Scientist: The binder covers a mostly helical surface of ribosomal protein L7Ae from Acidaminococcaceae, where glycines and alanines lie among hydrophobic side chains and lysines.

The target sequence is MSEKDVAGALGLAQKAGKISSGDLGVKDALSGGKAKLLVIAADASPNTVKELKFLAEKASVPVISCMKRTELGLCIGKAPRAAVAVMDNGFAGLIMKKWNM

The binder, a nanobody, starts as QVQLQESGGGLVQAGGSLRLSCAASGNISSSYTVGWYRQAPGKEREFVAGIADDFAAYADSVKGRFTISRDNAKNTVYLQMNSLKPEDTAVYYCAAQDYGTFTEYWGQGTQVTVSS

Computed backbone of the complex, before any changes:
């Protein structure tokens, strides 16, 4: 139940093509019903957090806060990311299990 | 420091089976994920299957035919490949990602050739 365990699961999900990241990508995944879990960086701006949590709530998508923006980007091989959307129930379940442990 | 060694590749007729092994040496933390990737001639390397803890994920092209598993006592990850097709022909690579240190380790690869 560490941030590195969540990072590992996110990295694998990215390799499997099950991650959407970036502002438009995450918002599209939430509004389009494809997002199964939203991960928001712990250092994301308050306005970003408020907006994304609102969208996730409307979509009935669980939210966790994990890692800094730089670490969140790094674990999926990208530049810093305020948030990523997990688009697969299996990975979402794995990530939530590791986070709650 | 982790070193990975693949084995189990070879020549097999279509419809046949192979089991690949990826033996890891060195200290593996709980943050490691292990995956199999393949690269056919003239194509980019692609994800085949991966395992994190007890959760396994598969590329759509291999679902139902390939099974990834892990034996933690032996520090070994397996890829059971059934119902092989000529399009499965590739060099198969094992890779481990340690997201605690953000490092990635790759094996040298093993050739799998499926004849029609």
């Amino acid at each position: 139940m560490s941030e590195k365990d969540v990072a590992g699961a996110l990295g694998l999900a990215q390799k499997a093509g099950k991650i959407s990241s970036g502002d438009l990508g995450v918002k599209d995944a939430l509004s389009g019903g494809k997002a199964k879990l939203l991960v928001i960086a712990a250092d994301a701006s308050p306005n970003t957090v408020k907006e994304l949590k609102f969208l996730a709530e409307k979509a009935s998508v669980p939210v966790i806060s994990c890692m800094k923006r730089t670490e969140l980007g790094l674990c999926i091989g990208k530049a810093p990311r305020a948030a990523v959307a997990v688009m697969d129930n299996g990975f979402a379940g794995l990530i939530m299990k590791k986070w709650n442990m | 420091q982790v070193q990975l060694q693949e084995s189990g590749g070879g020549l097999v007729q279509a419809g046949g089976s192979l089991r690949l092994s990826c033996a890891a040496s060195g200290n593996i933390s709980s943050s490691y994920t292990v995956g199999w990737y393949r690269q056919a001639p003239g194509k980019e390397r692609e994800f085949v299957a991966g395992i994190a803890d007890d959760f396994a994920a598969y590329a759509d092209s291999v679902k139902g035919r390939f099974t990834i598993s892990r034996d933690n006592a032996k520090n070994t990850v397996y890829l059971q490949m059934n119902s092989l097709k000529p399009e499965d022909t590739a060099v198969y690579y094992c890779a481990a990602q340690d997201y605690g240190t953000f490092t990635e380790y790759w094996g040298q690869g093993t050739q799998v050739t499926v004849s029609s």

Numbering is sequential along each chain rather than by an antibody scheme. How do the two meet?

Colleague: The binder's CDR1 puts T33 on target G8. In CDR2, F55 lies on target G90, F91 and L94, with A57 also on F91. From CDR3, Y99 covers target A7, G8, G11 and C75, F102 meets target L74 and C75, and E104 forms a salt bridge with target K15. Framework Y37 also touches that lysine, as does F47, which reaches target L12 and A16 too. All structures and binding outcomes here are computed, not measured, and may be mistaken.

Scientist: With that design as the incumbent, what does G50S/I51V do in CDR2?

Colleague: The mutant is expected to be a far weaker binder. Both original residues only graze target L12, yet no reliable pose emerges. Glycine may leave room that serine fills, but the two changes can't be separated.

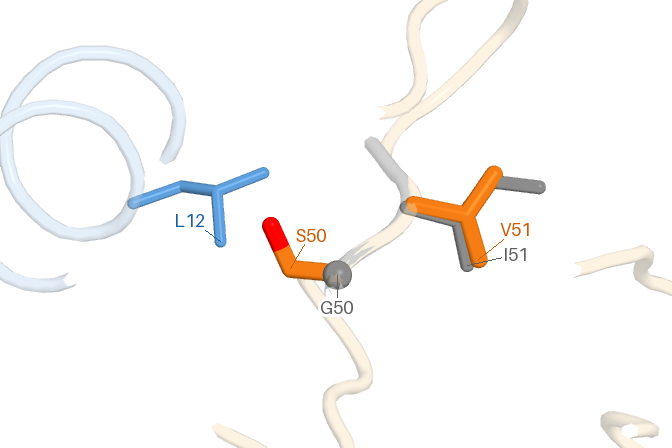
G50S/I51V laid onto the earlier pose by target L12, with old side chains gray, new ones orange and target residues blue. Dashes in these pictures mark polar contacts in a single prediction; the description keeps to bonds found in a majority of the models.

Scientist: What about T33V/Q97H, in CDR1 and CDR3?

Colleague: It is a better predicted binder and becomes the incumbent. V33 keeps target G8 and adds L12, plausibly because a methyl suits that leucine better than threonine's hydroxyl. H97, like the glutamine, only brushes target K15. Binder A57 also gains L12, while E104 loses its salt bridge and binder K63 comes near target K18, a like charge.

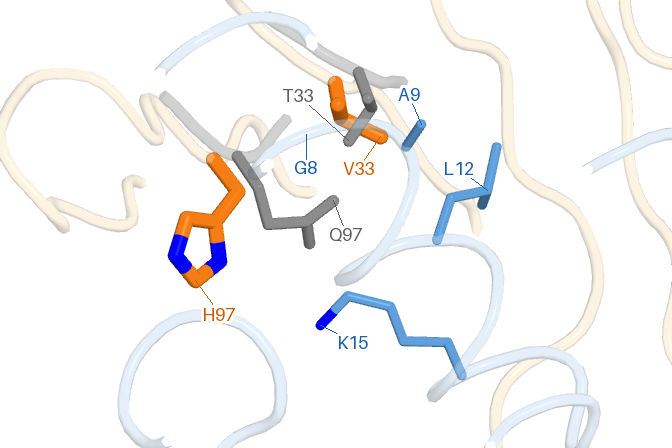
T33V/Q97H with target G8, A9, L12 and K15.

Scientist: And Y99G/G100D in CDR3?

Colleague: Predicted binding is about the same, so the incumbent stays. Glycine gives up the tyrosine's packing on target A7, G8, G11 and C75. However, D100 forms a salt bridge with target K4, and binder E104 regains its bridge to K15. Charge pairing may offset the lost packing.

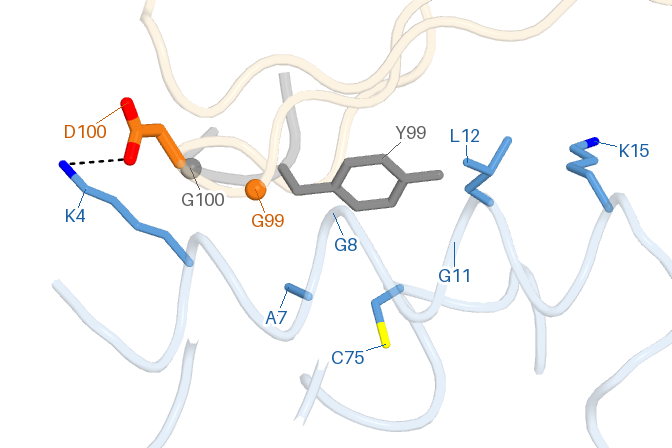
Y99G/G100D with target K4, A7, G8, G11 and C75.

Scientist: How does G50Y/Y99V/E104G fare?

Colleague: This is a far poorer predicted binder, with no dependable pose. Binder E104 has no steady contact to lose. A ring at 50 might crowd the space by target L12, and valine has less reach than Y99, so either could contribute.

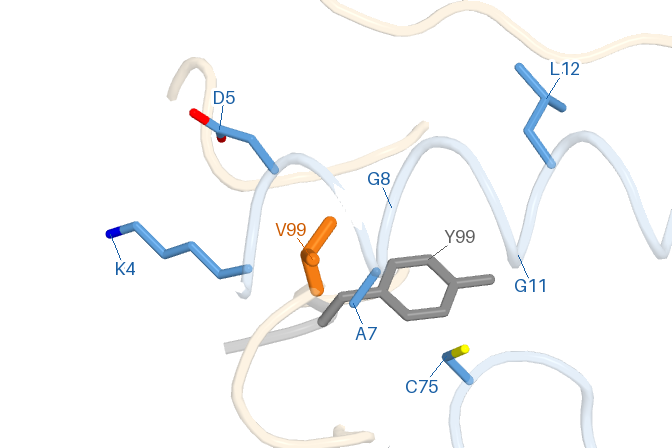
Y99V laid onto the earlier pose near target A7, G8, G11 and C75.

Scientist: What comes of S29T/A52L/E104A, one change in each CDR?

Colleague: That mutant is expected to be a far stronger binder, and it takes over as incumbent. Where A52 hardly reaches target L12, leucine packs against target G8, A9 and K98. Glycine and alanine leave a helix face open to a larger hydrophobic side chain, which may explain the gain, although the change isn't isolated. Positions 29 and 104 have no steady contact before or after, and binder D53 loses a salt bridge to target K98.

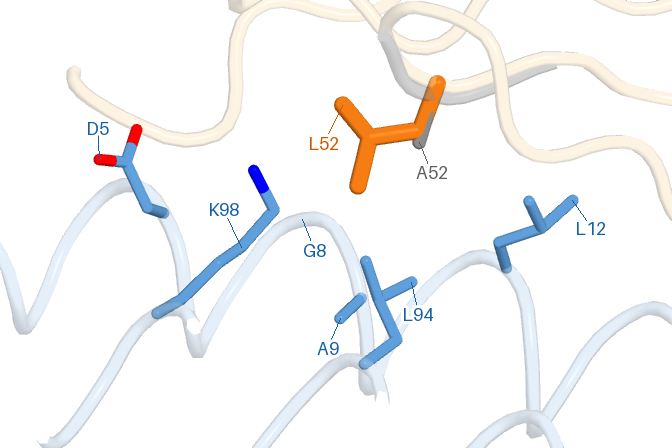
A52L with target G8, A9, L12 and K98.

Scientist: Suppose position 29 goes back, in T29S/V34M/A56T?

Colleague: Expected binding is essentially unchanged, and the incumbent holds. None of these CDR1 and CDR2 positions touches the target steadily in either form, though binder D53 regains its bridge. This hints that S29T matters little in the previous gain.

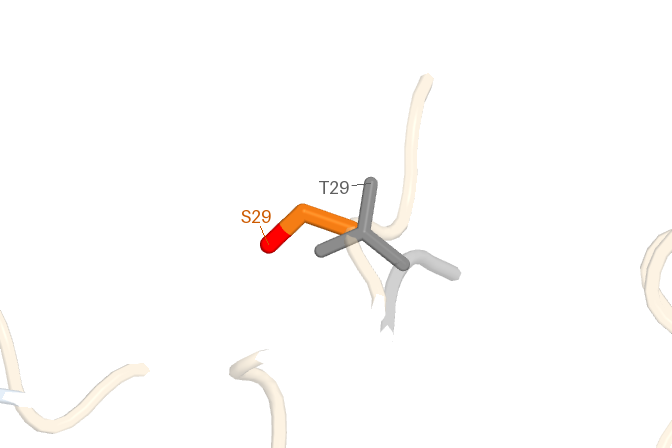
T29S, with no target residue close enough to draw.

Scientist: What happens with I51F/F55M in CDR2?

Colleague: It is a poorer predicted binder. Position 51 still only skims target L12, and methionine meets the same target G90, F91 and L94 as F55, while binder F47 loses target A16. A flexible chain may cover that patch less well than a flat ring, but I51F could share the cost.

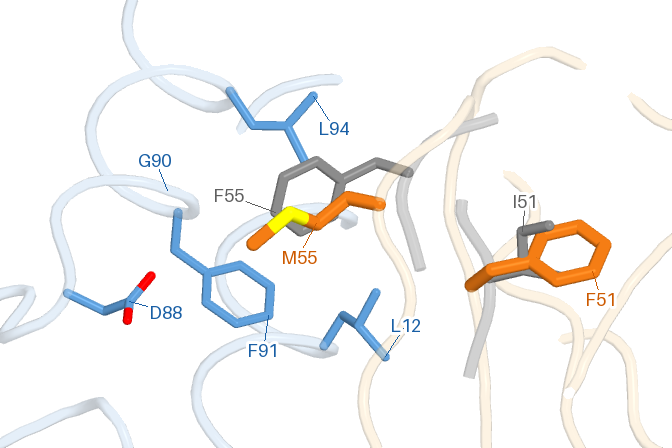
I51F/F55M with target L12, G90, F91 and L94.

Scientist: And A57Y/Y99Q?

Colleague: A much weaker binder is expected. Y57 gains target A16 and K18 and a hydrogen bond to target D88, keeping F91 but leaving L12. Q99 touches target K4 and G8, abandoning A7, G11 and C75, and binder Y37 loses a hydrogen bond to target K15. The new contacts apparently don't repay these losses.

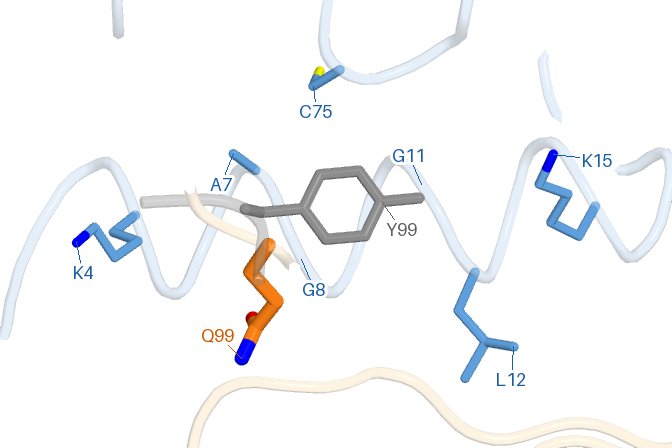
Y99Q with target K4, A7, G8, G11 and C75.

Scientist: Where does S31G/F55I land?

Colleague: It is expected to be a weaker binder. In CDR1, glycine turns serine's faint contact into a backbone hydrogen bond to target K4, and binder D98 pairs with that lysine. But I55 loses target G90, keeping F91 and L94, and binder F47 leaves target A16. The shorter, branched side chain may cover too little.

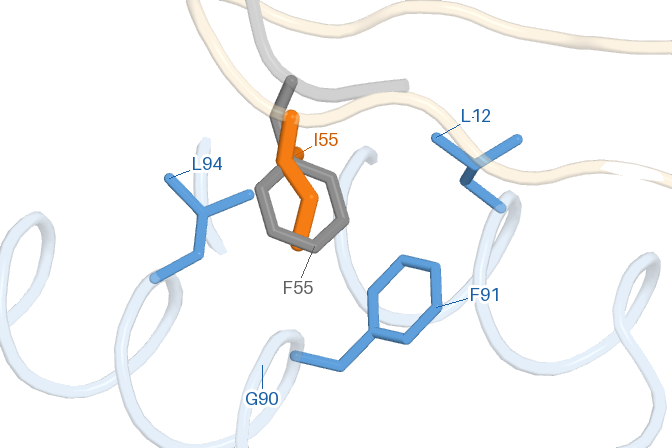
F55I with target L12, G90, F91 and L94.

Scientist: What does G50F/L52I give?

Colleague: A far poorer predicted binder, for which no convincing pose appears. Isoleucine branches nearer the backbone and may not reproduce leucine's fit on target G8 and A9. The mutant also replaces binder G50 with a ring, which might be enough alone.

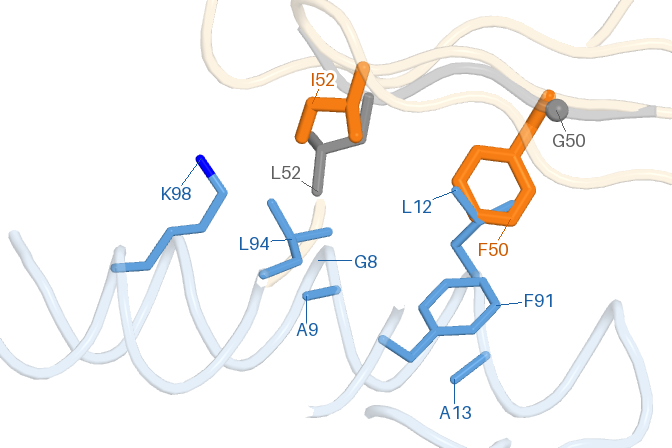
G50F/L52I laid onto the earlier pose near target G8, A9, L12 and K98.

Scientist: How about L52W/F55N/F102M?

Colleague: This one is expected to be a far weaker binder. Its pose is too uncertain to read contacts from. It alters three hydrophobic contacts at once, including putting a polar amide where F55 meets target F91 and L94, so no single cause stands out.

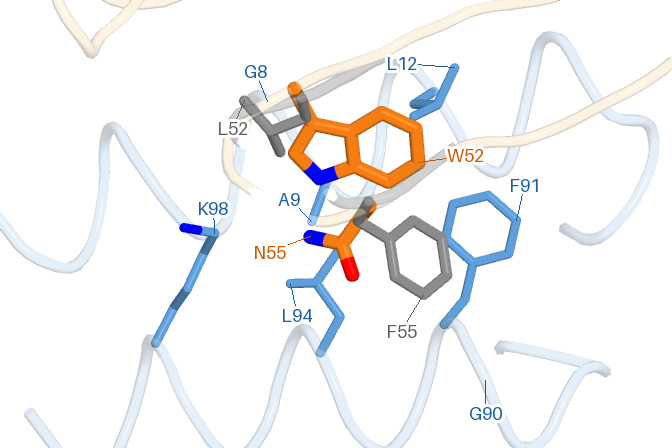
L52W/F55N laid onto the earlier pose near target G8, A9, F91 and L94.

Scientist: And L52Y/D98L?

Colleague: Again a much poorer predicted binder, without a trustworthy pose. Tyrosine may fit badly where leucine meets target G8 and A9. Binder D98 has no steady target contact, but replacing it could disturb the shape of CDR3.

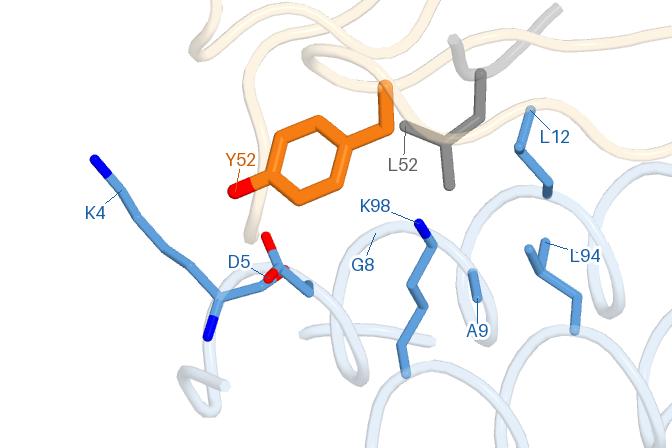
L52Y laid onto the earlier pose near target D5, G8, A9 and K98.

Scientist: What is the result for I51W/L52F?

Colleague: It is about as good a predicted binder as the incumbent, which stays. F52 keeps target G8 and A9 and trades K98 for D5, while binder D53 takes up that lysine with packing and a salt bridge. W51 remains marginal to target L12. So a ring can fit at 52, and tyrosine's hydroxyl or the accompanying D98L may explain the previous result.

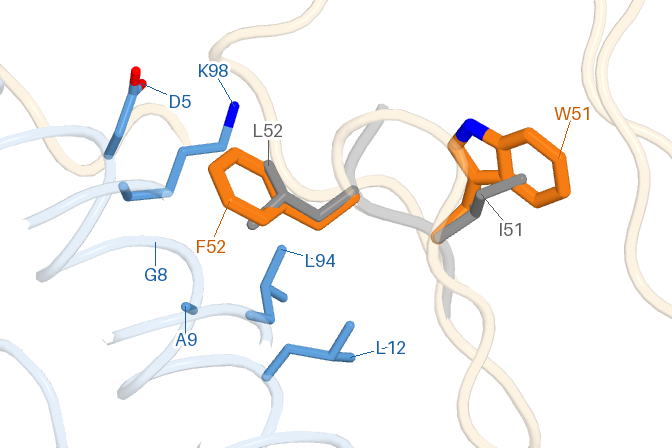
I51W/L52F with target D5, G8, A9, L12 and K98.

Scientist: What about Y99R/F102M in CDR3?

Colleague: The mutant is expected to be a weaker binder. Arginine forms a salt bridge with target D5, but nears the like charge of target K98 and gives up A7, G11 and C75. M102 keeps target C75 and exchanges L74 for G11 and K15, while binder Y37 loses its hydrogen bond. The bridge seems insufficient to replace what the two rings supply.

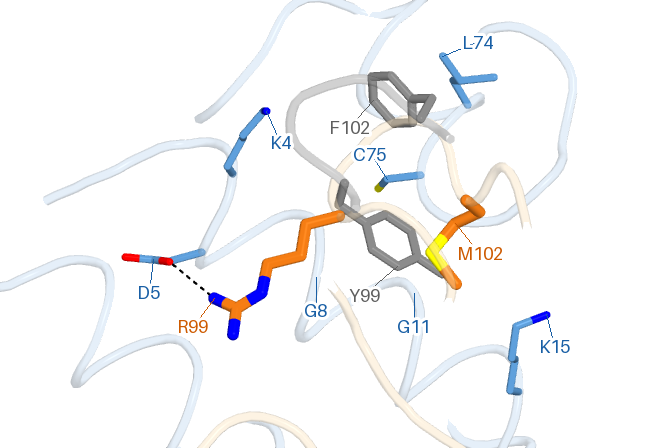
Y99R/F102M with target D5, G8, K15, L74 and C75.

Scientist: How does V33Y/I51V/F102L compare?

Colleague: It is a far poorer predicted binder. Y33 keeps target L12 but shifts from G8 to G11, which binder Y99 loses, suggesting the rings compete for space. L102 holds target L74 but not C75, and binder Y37 loses its hydrogen bond. V51 still grazes target L12 and a pose survives, which casts more suspicion on G50S in the first mutant.

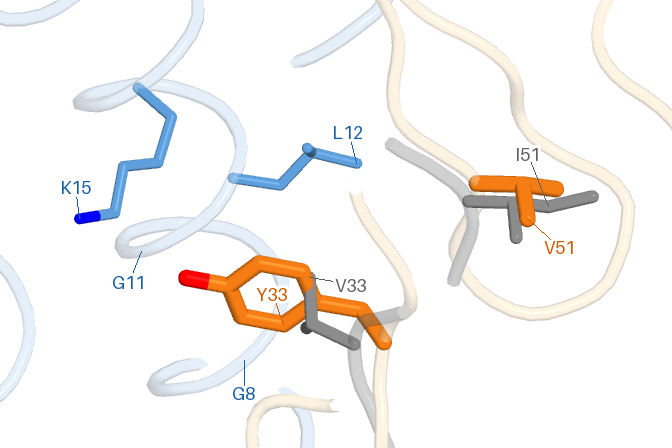
V33Y/I51V with target G8, G11, L12 and K15.

Scientist: And F55L/A56T in CDR2?

Colleague: Expect a far weaker binder. Leucine still meets target G90, F91 and L94, and T56 just brushes F91. Elsewhere, binder L52 and D53 gain target L94, but Y37, F47 and A57 lose packing on target K15, A16 and F91 respectively. Since A56T appears harmless in an earlier mutant, F55L is the likelier cause, perhaps by changing how the binder sits.

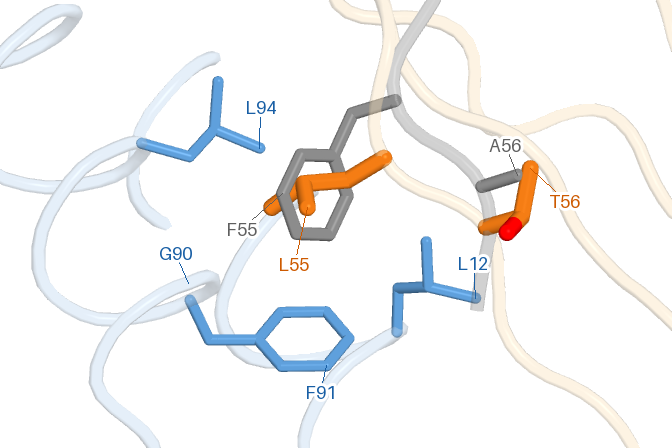
F55L/A56T with target L12, G90, F91 and L94.

Scientist: What does I51Y/F102L do?

Colleague: That makes a far poorer predicted binder. Y51 barely meets target L12, like isoleucine, while L102 again keeps target L74 and loses C75. With tryptophan tolerated at 51 in another mutant, I suspect the missing ring at 102, though one lost contact hardly explains so large a drop.

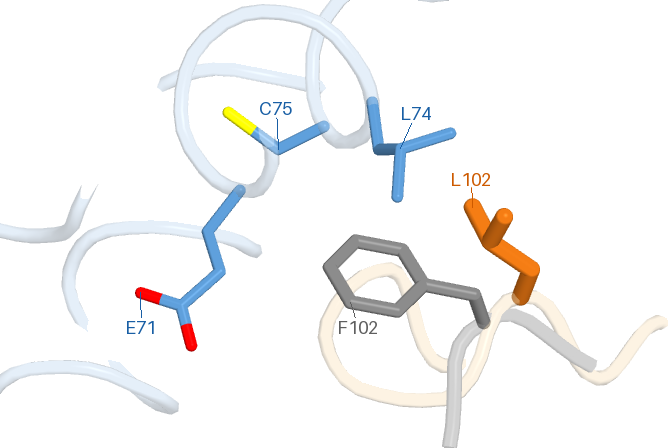
F102L with target E71, L74 and C75.

Scientist: And G50E/L52H/Y99N?

Colleague: It is expected to be a much weaker binder, and no clear pose forms. The changes bring a charge beside target L12 and polar groups to where binder L52 and Y99 pack around target G8. Burying such groups without partners is generally costly, but the blame can't be divided.

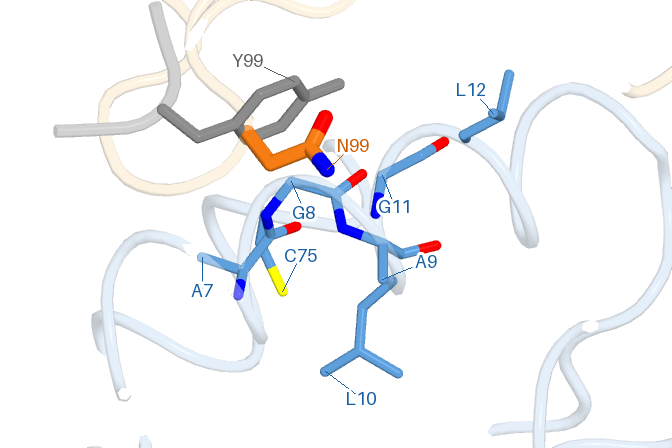
Y99N laid onto the earlier pose near target A7, G8, G11 and C75.

Scientist: What happens with Y32W/A56P, in CDR1 and CDR2?

Colleague: The mutant is a better predicted binder and becomes the incumbent. Neither position has steady target contact before or after, so contacts don't explain it. Proline might stiffen CDR2 and tryptophan might support CDR1, but both ideas are conjecture.

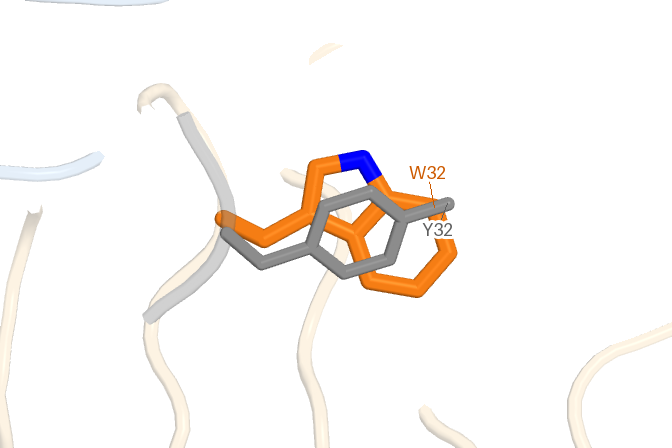
Y32W, with no target residue close enough to draw.

Scientist: Which design comes out best overall?

Colleague: That one, carrying S29T/Y32W/T33V/A52L/A56P/Q97H/E104A. It is expected to be a far stronger binder than the starting design, and its modelled interface is confident.

Its sequence is QVQLQESGGGLVQAGGSLRLSCAASGNITSSWVVGWYRQAPGKEREFVAGILDDFPAYADSVKGRFTISRDNAKNTVYLQMNSLKPEDTAVYYCAAHDYGTFTAYWGQGTQVTVSS

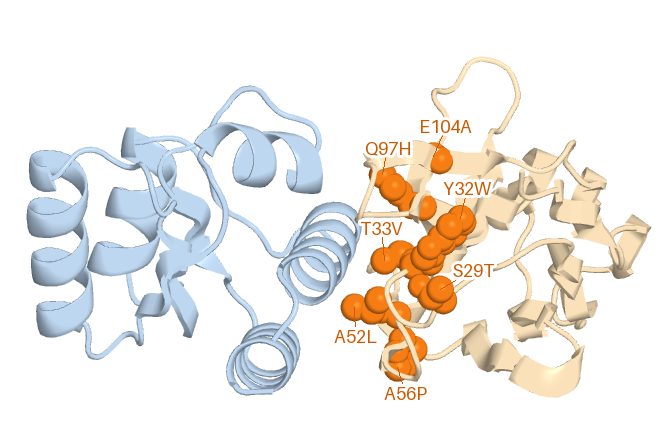
The whole final complex, with the target pale blue, the binder pale orange and side chains that differ from the start as orange spheres.

Scientist: So what does this target want from a binder?

Colleague: The predictions favor hydrophobic cover of the helix face around target G8, A9 and L12: valine at binder 33, leucine or perhaps phenylalanine at 52, and a small alanine at 57. They favor rings on the neighboring patches, with F55 on target G90, F91 and L94, F102 on target E71, L74 and C75, and Y99 over target A7, G8, G11 and C75. That tyrosine's loss is tolerated only in the mutant with G100D. Framework Y37 and F47 hold target K15, and W32 with P56 seems to help indirectly.

They argue against replacing binder G50, since every such mutant loses its pose, and against non-aromatic substitutes at 55 or 102, although all these changes come with others. Extra salt bridges are an unreliable guide: the one from binder D53 to target K98 appears in both unchanged and poorer predicted binders, so it is no reason to give up close packing.